Scientist: How does a minibinder grip a surface that mixes small hydrophobic side chains with acidic groups and exposed loop backbone? That is the problem at this site on thiosulfate/3-mercaptopyruvate sulfurtransferase.

The target sequence is: MSSENNSKIIISKNSVENSADVRPQPALMDTHELAARLDRGDRVVLIDVRWSLAASLAKTEESTTPVGFEDYQSGHLPGALFVDLETELAAPPTREDGRHPLPSHEAFQETVRSLGIEQDDLVVVYDSVAGMSAARAWWLLSNAGIRCSVLDGGLNAWVSAGGALETGNVPRPQPSVVVLPWNLKPIVKHQDVASFAQFGSLLDARAGERYRGETEPIDPRAGHIRGAISAPTSENVTAEGYFKSTEALQARFAPLFTEGNEKDRPVAAYCGSGITASHQILALEVAGIEAALYPGSWSQWSADEHLPVATGNERTLD

The starting binder is: MTEVEKLFLVIFGEEPSMPLDQFLKDGAHVRAYIKANGTPEDVADFDRLYAEALPKYEEFARRLQ

Co-folded model of the target and the binder:
Amino acid sequence: MSSENNSKIIISKNSVENSADVRPQPALMDTHELAARLDRGDRVVLIDVRWSLAASLAKTEESTTPVGFEDYQSGHLPGALFVDLETELAAPPTREDGRHPLPSHEAFQETVRSLGIEQDDLVVVYDSVAGMSAARAWWLLSNAGIRCSVLDGGLNAWVSAGGALETGNVPRPQPSVVVLPWNLKPIVKHQDVASFAQFGSLLDARAGERYRGETEPIDPRAGHIRGAISAPTSENVTAEGYFKSTEALQARFAPLFTEGNEKDRPVAAYCGSGITASHQILALEVAGIEAALYPGSWSQWSADEHLPVATGNERTLD
Amino acid sequence: MTEVEKLFLVIFGEEPSMPLDQFLKDGAHVRAYIKANGTPEDVADFDRLYAEALPKYEEFARRLQ
Repeated sequence: MSSENNSKIIISKNSVENSADVRPQPALMDTHELAARLDRGDRVVLIDVRWSLAASLAKTEESTTPVGFEDYQSGHLPGALFVDLETELAAPPTREDGRHPLPSHEAFQETVRSLGIEQDDLVVVYDSVAGMSAARAWWLLSNAGIRCSVLDGGLNAWVSAGGALETGNVPRPQPSVVVLPWNLKPIVKHQDVASFAQFGSLLDARAGERYRGETEPIDPRAGHIRGAISAPTSENVTAEGYFKSTEALQARFAPLFTEGNEKDRPVAAYCGSGITASHQILALEVAGIEAALYPGSWSQWSADEHLPVATGNERTLD
Repeated sequence: MTEVEKLFLVIFGEEPSMPLDQFLKDGAHVRAYIKANGTPEDVADFDRLYAEALPKYEEFARRLQ
């Protein structure tokens, strides 16, 4: 029996009661504000989230060096801690759960503690790829009630503004003992995605050629989730690596939602494995739109040969 | 498209999408991956695609100054 009884879209609602006092932080911070906070001695926990798919593919099973760690050692913001995306911002990959499943509440709480983060800290996360990996850290920290911004323009913007760099590894401080809330950001569970694609706005954050099924060298099947809308998240940033303005992002997203009464429909995002979907969700938040994450993304969907796949430029509606 | 061309598009796209220094680093990573898992012809195919892309990334970097 299909989900005809589930004509309403199901989104995991964040707990409003749990989020009332913990979420006043803007998603983005510019380099001027960060520099000013550091100059006056404010406590800011800086997290370097260097990661790339190319480096991940090249990593051997014998290597114990985290993806992106050598880049971090060669230059990072002063005092920035490194976080290992593959082991600290993801659970181990499985065929059933995808290539970068969300970590458990308990595992992520231990990661936050190991970084010395306390409940009321401001955390600023950055990368060198326009927030594509830093947004994953932002999503998880926000989901756990920690105030977090992505540094807009990342490492390159910091250097361009005259910011100093340090080399080597900054040792982690004494672990904190923070007890974190959880599930403050919405998700779409794997079993609910097909219904969501039919009755909500499900955005595919991947490059258009992957959406169309023209190339897929990583996951088992080429194409997109039936009903998904092509919305490459790379179009949410300028050539200089800054997020586009609220107004520009609103103008970008509005045409994607104009068929039917889509402005009232819930929004969700997916990508290849759940990393860059967080970047799309951040861009949607800048535009004033709440969106759920499908954590398993294409990697989980495409692994099940029984799930429907569409190709080409068009949504395939029921 | 060849399998190397498909991988190249996934990592780098059709147009410059990352800073030049990141392109150089990821190019080396992808080449090492192809050398370990592919044929000499695959490596030659990568080198051709990389040589075509590199000037575009160099121009892209100059525009960002």

Colleague: All structures and binding outcomes here come from computation, not measurement. The binder's first helix meets the target around T215 and P217, its second lies along S52 to A58 and reaches D71, and its third touches A239 and E240.

Scientist: What does A36->R do in the binder's second helix?

Colleague: It is predicted to strengthen binding greatly, and becomes the baseline. Alanine has no lasting target contact, whereas arginine hydrogen-bonds to the backbone of target L57 and A58 and rests against T60. Its long side chain probably suits the free carbonyls at this helix end. Binder E14 also ceases to sit near the like-charged target E209, which may help.

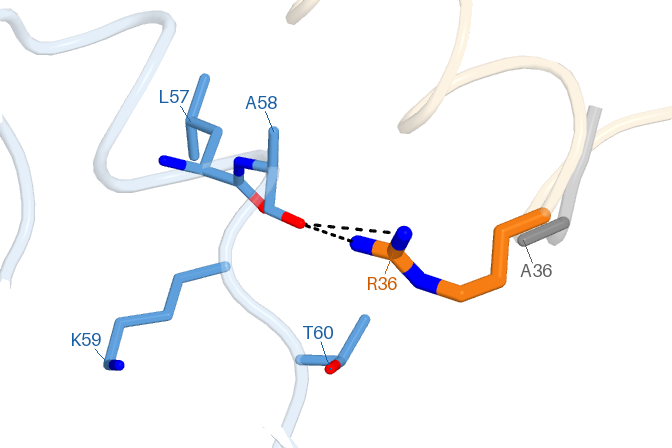
A36->R is shown with target L57, A58, K59 and T60, with the old side chain gray, the new one orange and the target blue. These views use one predicted model apiece and draw its polar contacts as dashes; only those that persist from model to model count as bonds in the text.

Scientist: And L64->F, in the third helix?

Colleague: That replacement is predicted to weaken binding, so leucine stays. Both side chains lie against target E240, and the ring finds no new partner. Binder E14 is again near target E209, a possible source of repulsion.

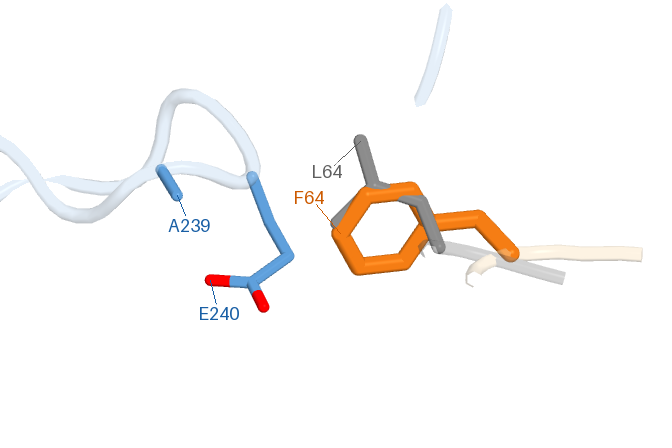
L64->F is shown beside target A239 and E240.

Scientist: What about K6->Q, I11->V and L24->R together?

Colleague: They are predicted to be tolerated, with little net change, and the baseline stands. In the first helix, Q6 hydrogen-bonds to target T215 through its side chain, where K6 uses its backbone. It also touches P217 and bonds to the E216 backbone. V11 only grazes target L53 and A54, which isoleucine covers, so gains and losses may cancel. Neither residue at binder position 24 engages the target consistently.

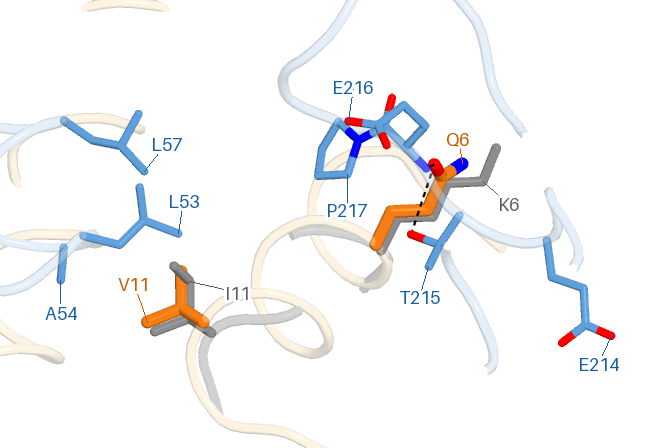
K6->Q and I11->V are shown with target L53, A54 and E214 to P217.

Scientist: Suppose the second helix takes K25->E?

Colleague: This is predicted to be highly damaging. Lysine forms a salt bridge with target D71, despite lying near the positive R50. Glutamate puts a negative charge beside D71, probably turning attraction into repulsion, and binder E14 again approaches target E209. K25 stays.

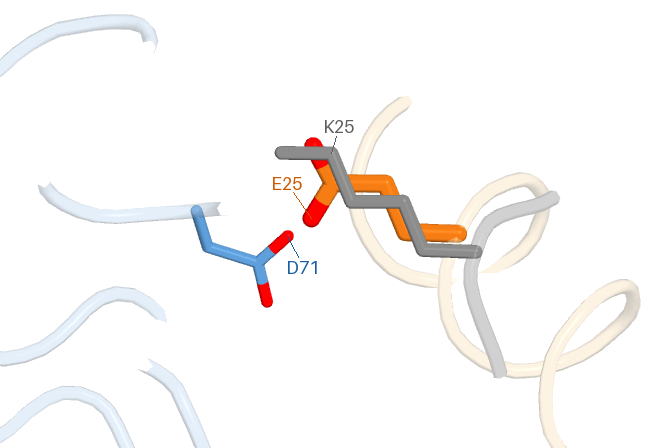
K25->E is shown next to target D71.

Scientist: How does a trial of P19->E, K25->S and R36->Y fare?

Colleague: It is predicted to destabilize the complex severely and is dropped. In the baseline, loop residue P19 brushes target S128 and N156, K25 pairs with D71, and R36 bonds to the target backbone. The variant has no reliably modelled position, so its contacts are unknown. Losing the two positive side chains is a plausible cause, but no single replacement can be blamed.

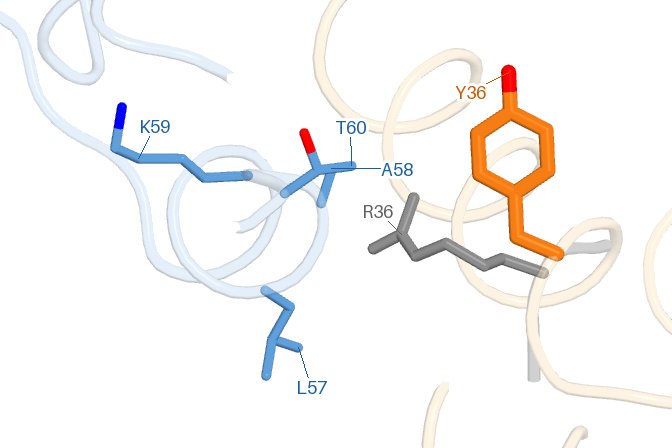
R36->Y is shown on the earlier design's pose, with target L57 to T60.

Scientist: What happens with L7->Y, L9->T and I11->F in the first helix?

Colleague: That variant is predicted to bind far more weakly, leaving the baseline unchanged. Binder L7 normally meets target P217, L9 meets E209, and I11 meets L53 and A54. The new binding arrangement is uncertain. The rings might crowd the interface, or threonine might unsettle the helix, but these effects cannot be separated.

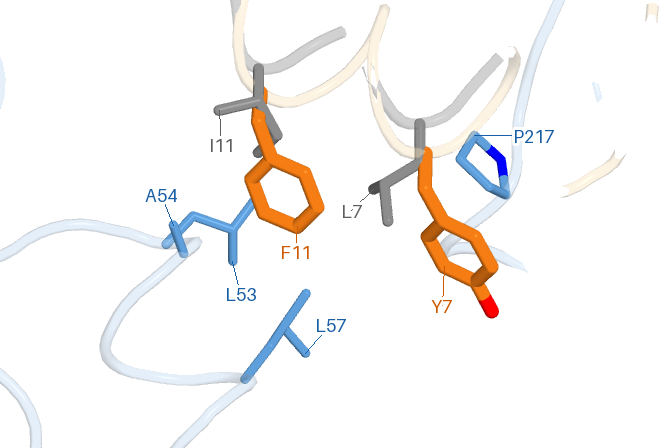
I11->F and L7->Y are shown with target L53, A54, L57 and P217.

Scientist: And K6->Q and I11->V combined with F60->R?

Colleague: The combination is predicted to be advantageous, and all three enter the baseline. Q6 keeps the backbone hydrogen bond to target T215, adds bonds to T215 and the E216 backbone, and touches P217. V11 again loosens contact with target L53 and A54. In the third helix, F60 merely leans on target A239, whereas R60 hydrogen-bonds to its backbone. The earlier neutral trial suggests that R60 makes the difference, although that trial also contains L24->R.

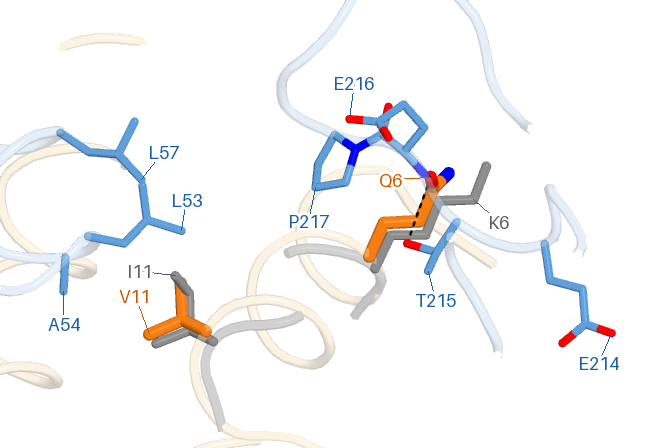
K6->Q and I11->V are shown among target L53, A54, L57 and E214 to P217.

Scientist: What does D26->W do in the second helix?

Colleague: It is predicted to weaken binding sharply. Aspartate hydrogen-bonds to target S52 and sits against A54, while the tryptophan variant cannot be placed with confidence. A bulky ring probably fits poorly where a short hydrogen-bond acceptor sits, and D26 stays.

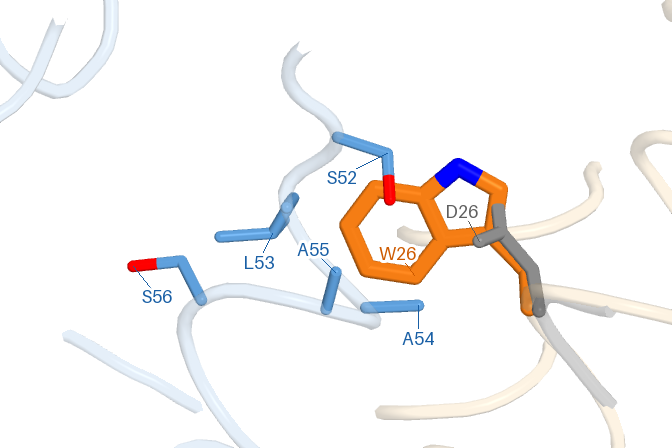
D26->W is shown on the earlier design's pose, with target S52 to S56.

Scientist: How about P19->L, Q22->I and R60->M?

Colleague: Together they are predicted to be very damaging, and none is kept. P19 has only glancing contacts, but Q22, in the second helix, bonds to target S128 and touches V129, and R60 bonds to the A239 backbone. No dependable arrangement emerges for the variant. The nonpolar replacements presumably forfeit those hydrogen bonds, though their individual costs are unknown.

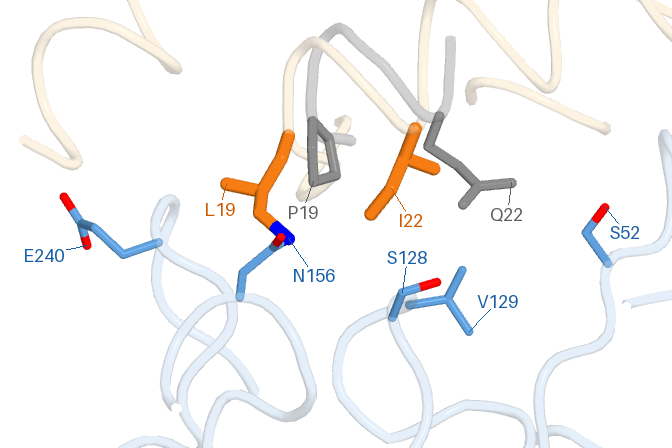
Q22->I and P19->L are shown with target residues including S128, V129 and N156.

Scientist: What follows from H29->A?

Colleague: The replacement is predicted to destabilize the complex, so histidine remains. From the second helix it spans target A54, A55 and A58, whereas alanine reaches only A54. Such small target side chains seem to need a larger partner here to fill the gap.

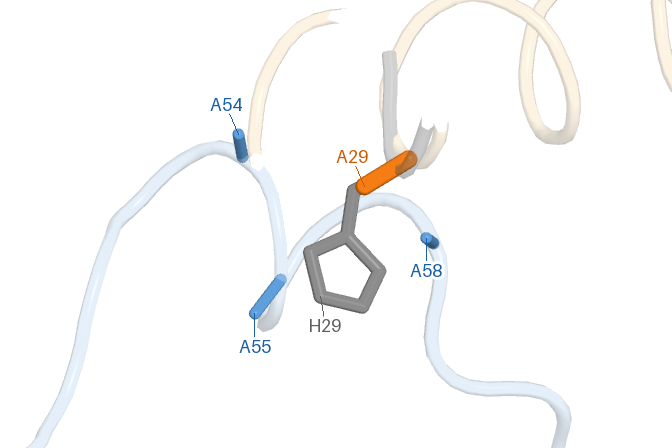
H29->A is shown against target A54, A55 and A58.

Scientist: And R60->Y on its own?

Colleague: This variant is predicted to bind more weakly, and R60 stays. Both residues hydrogen-bond to the backbone of target A239, so the contacts do not explain the difference. Arginine's charge may suit the surroundings, which include target E240.

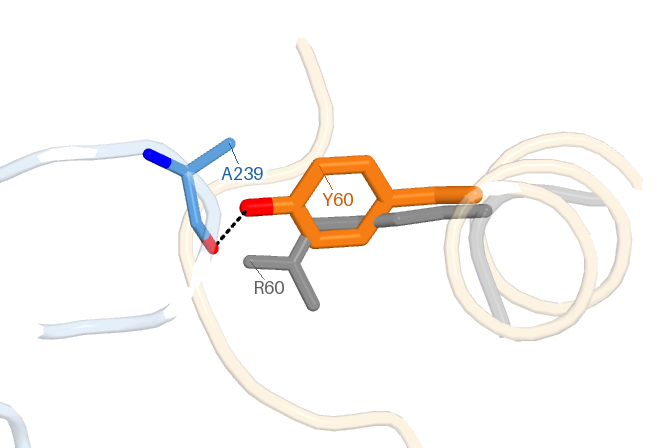
R60->Y is shown beside target A239.

Scientist: What about L9->W in the first helix?

Colleague: It is predicted to weaken binding and is not kept. Leucine lies against target E209 and T215, and tryptophan keeps both while adding A207. The contacts offer no clear cause, but they show that touching more of the target need not help.

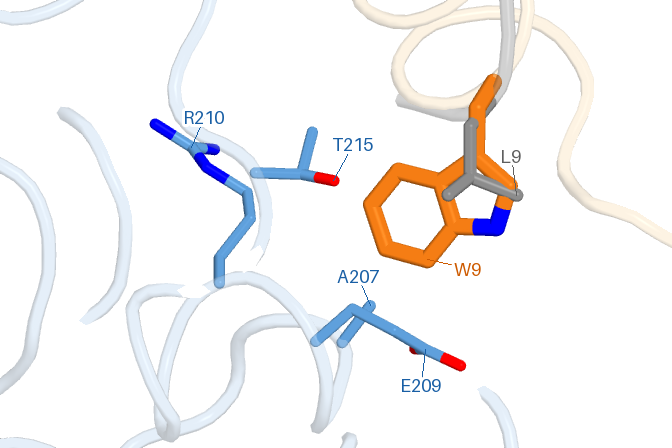
L9->W is shown with target A207, E209, R210 and T215.

Scientist: How does the binder's loop respond to P19->A?

Colleague: That is predicted to be tolerated, without a clear gain, so the baseline keeps proline. P19 skims target S128 and N156, and alanine skims only N156. Those contacts probably contribute little.

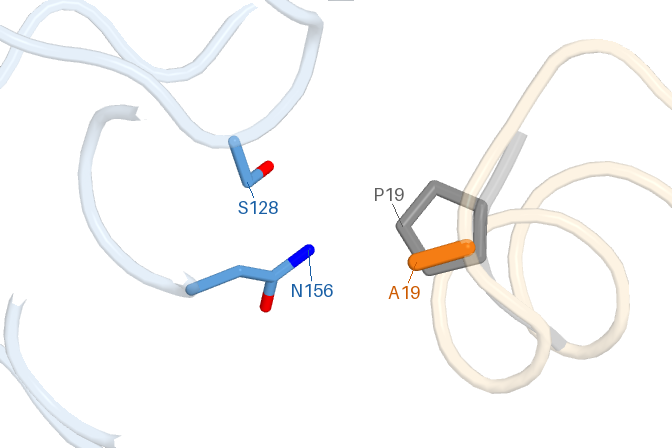
P19->A is shown near target S128 and N156.

Scientist: What does V11->D do?

Colleague: It is predicted to destabilize the complex greatly, and valine stays. Valine hardly reaches target L53 and A54, while aspartate contacts A54 and hydrogen-bonds to its backbone. Stripping water from a carboxylate beside this hydrophobic patch probably costs more than the bond repays. Binder L9 also loses contact with target E209.

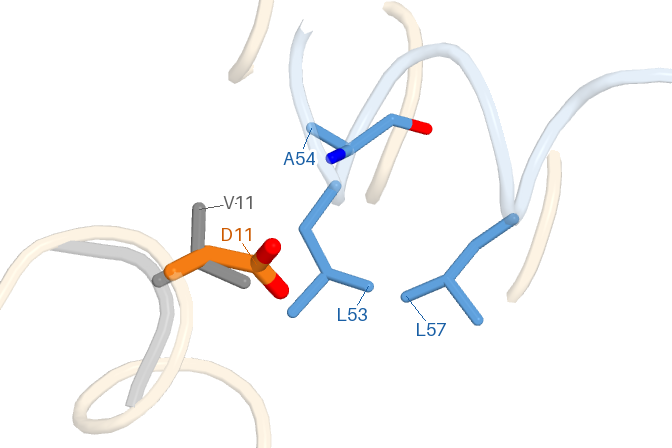
V11->D is shown with target L53, A54 and L57.

Scientist: And D26->S?

Colleague: The variant is predicted to bind much more weakly, so aspartate remains. Serine loses the hydrogen bond to target S52 and scarcely reaches either S52 or A54. Since both small and large replacements fare badly, aspartate's particular reach and accepting ability probably matter.

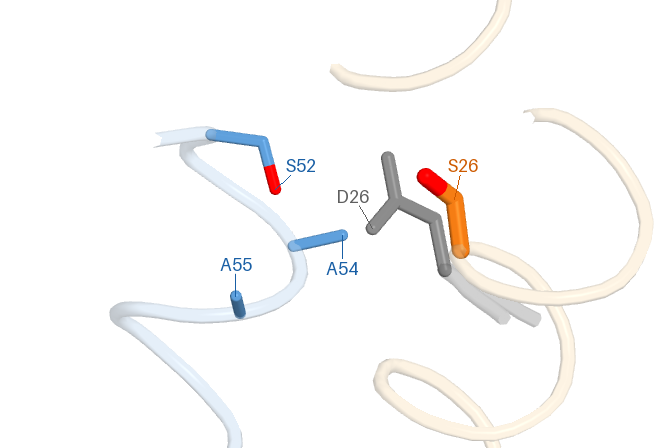
D26->S is shown beside target S52, A54 and A55.

Scientist: Which design comes out best overall?

Colleague: The one carrying K6->Q, I11->V, A36->R and F60->R. It is predicted to bind far more tightly than the start, with a confidently modelled interface.

Its sequence is: MTEVEQLFLVVFGEEPSMPLDQFLKDGAHVRAYIKRNGTPEDVADFDRLYAEALPKYEERARRLQ

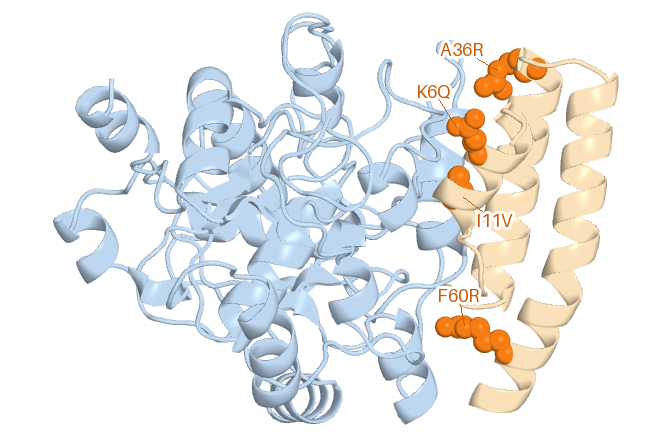
The final complex is shown with the target pale blue, the binder pale orange and the side chains that differ from the start as orange spheres.

Scientist: So what does this target want from a binder?

Colleague: The predictions favor a second helix with positive K25 facing target D71, the short acceptor D26 at S52, H29 covering the alanine patch, and R36 donating hydrogen bonds to the L57 and A58 backbone. They also favor arginine at binder position 60 beside target A239. Binder Q6 bonds to the target's T215 loop, though its separate benefit is unproven. Binder L7, V10, Q22, V30 and Y33 supply further contacts, but none is tested alone.

The predictions disfavor acids at binder positions 11 and 25, exchanging D26 for serine or tryptophan, shrinking H29, and swapping L9 or L64 for large rings. Matching charge and hydrogen-bonding groups appears to count for more here than adding bulk.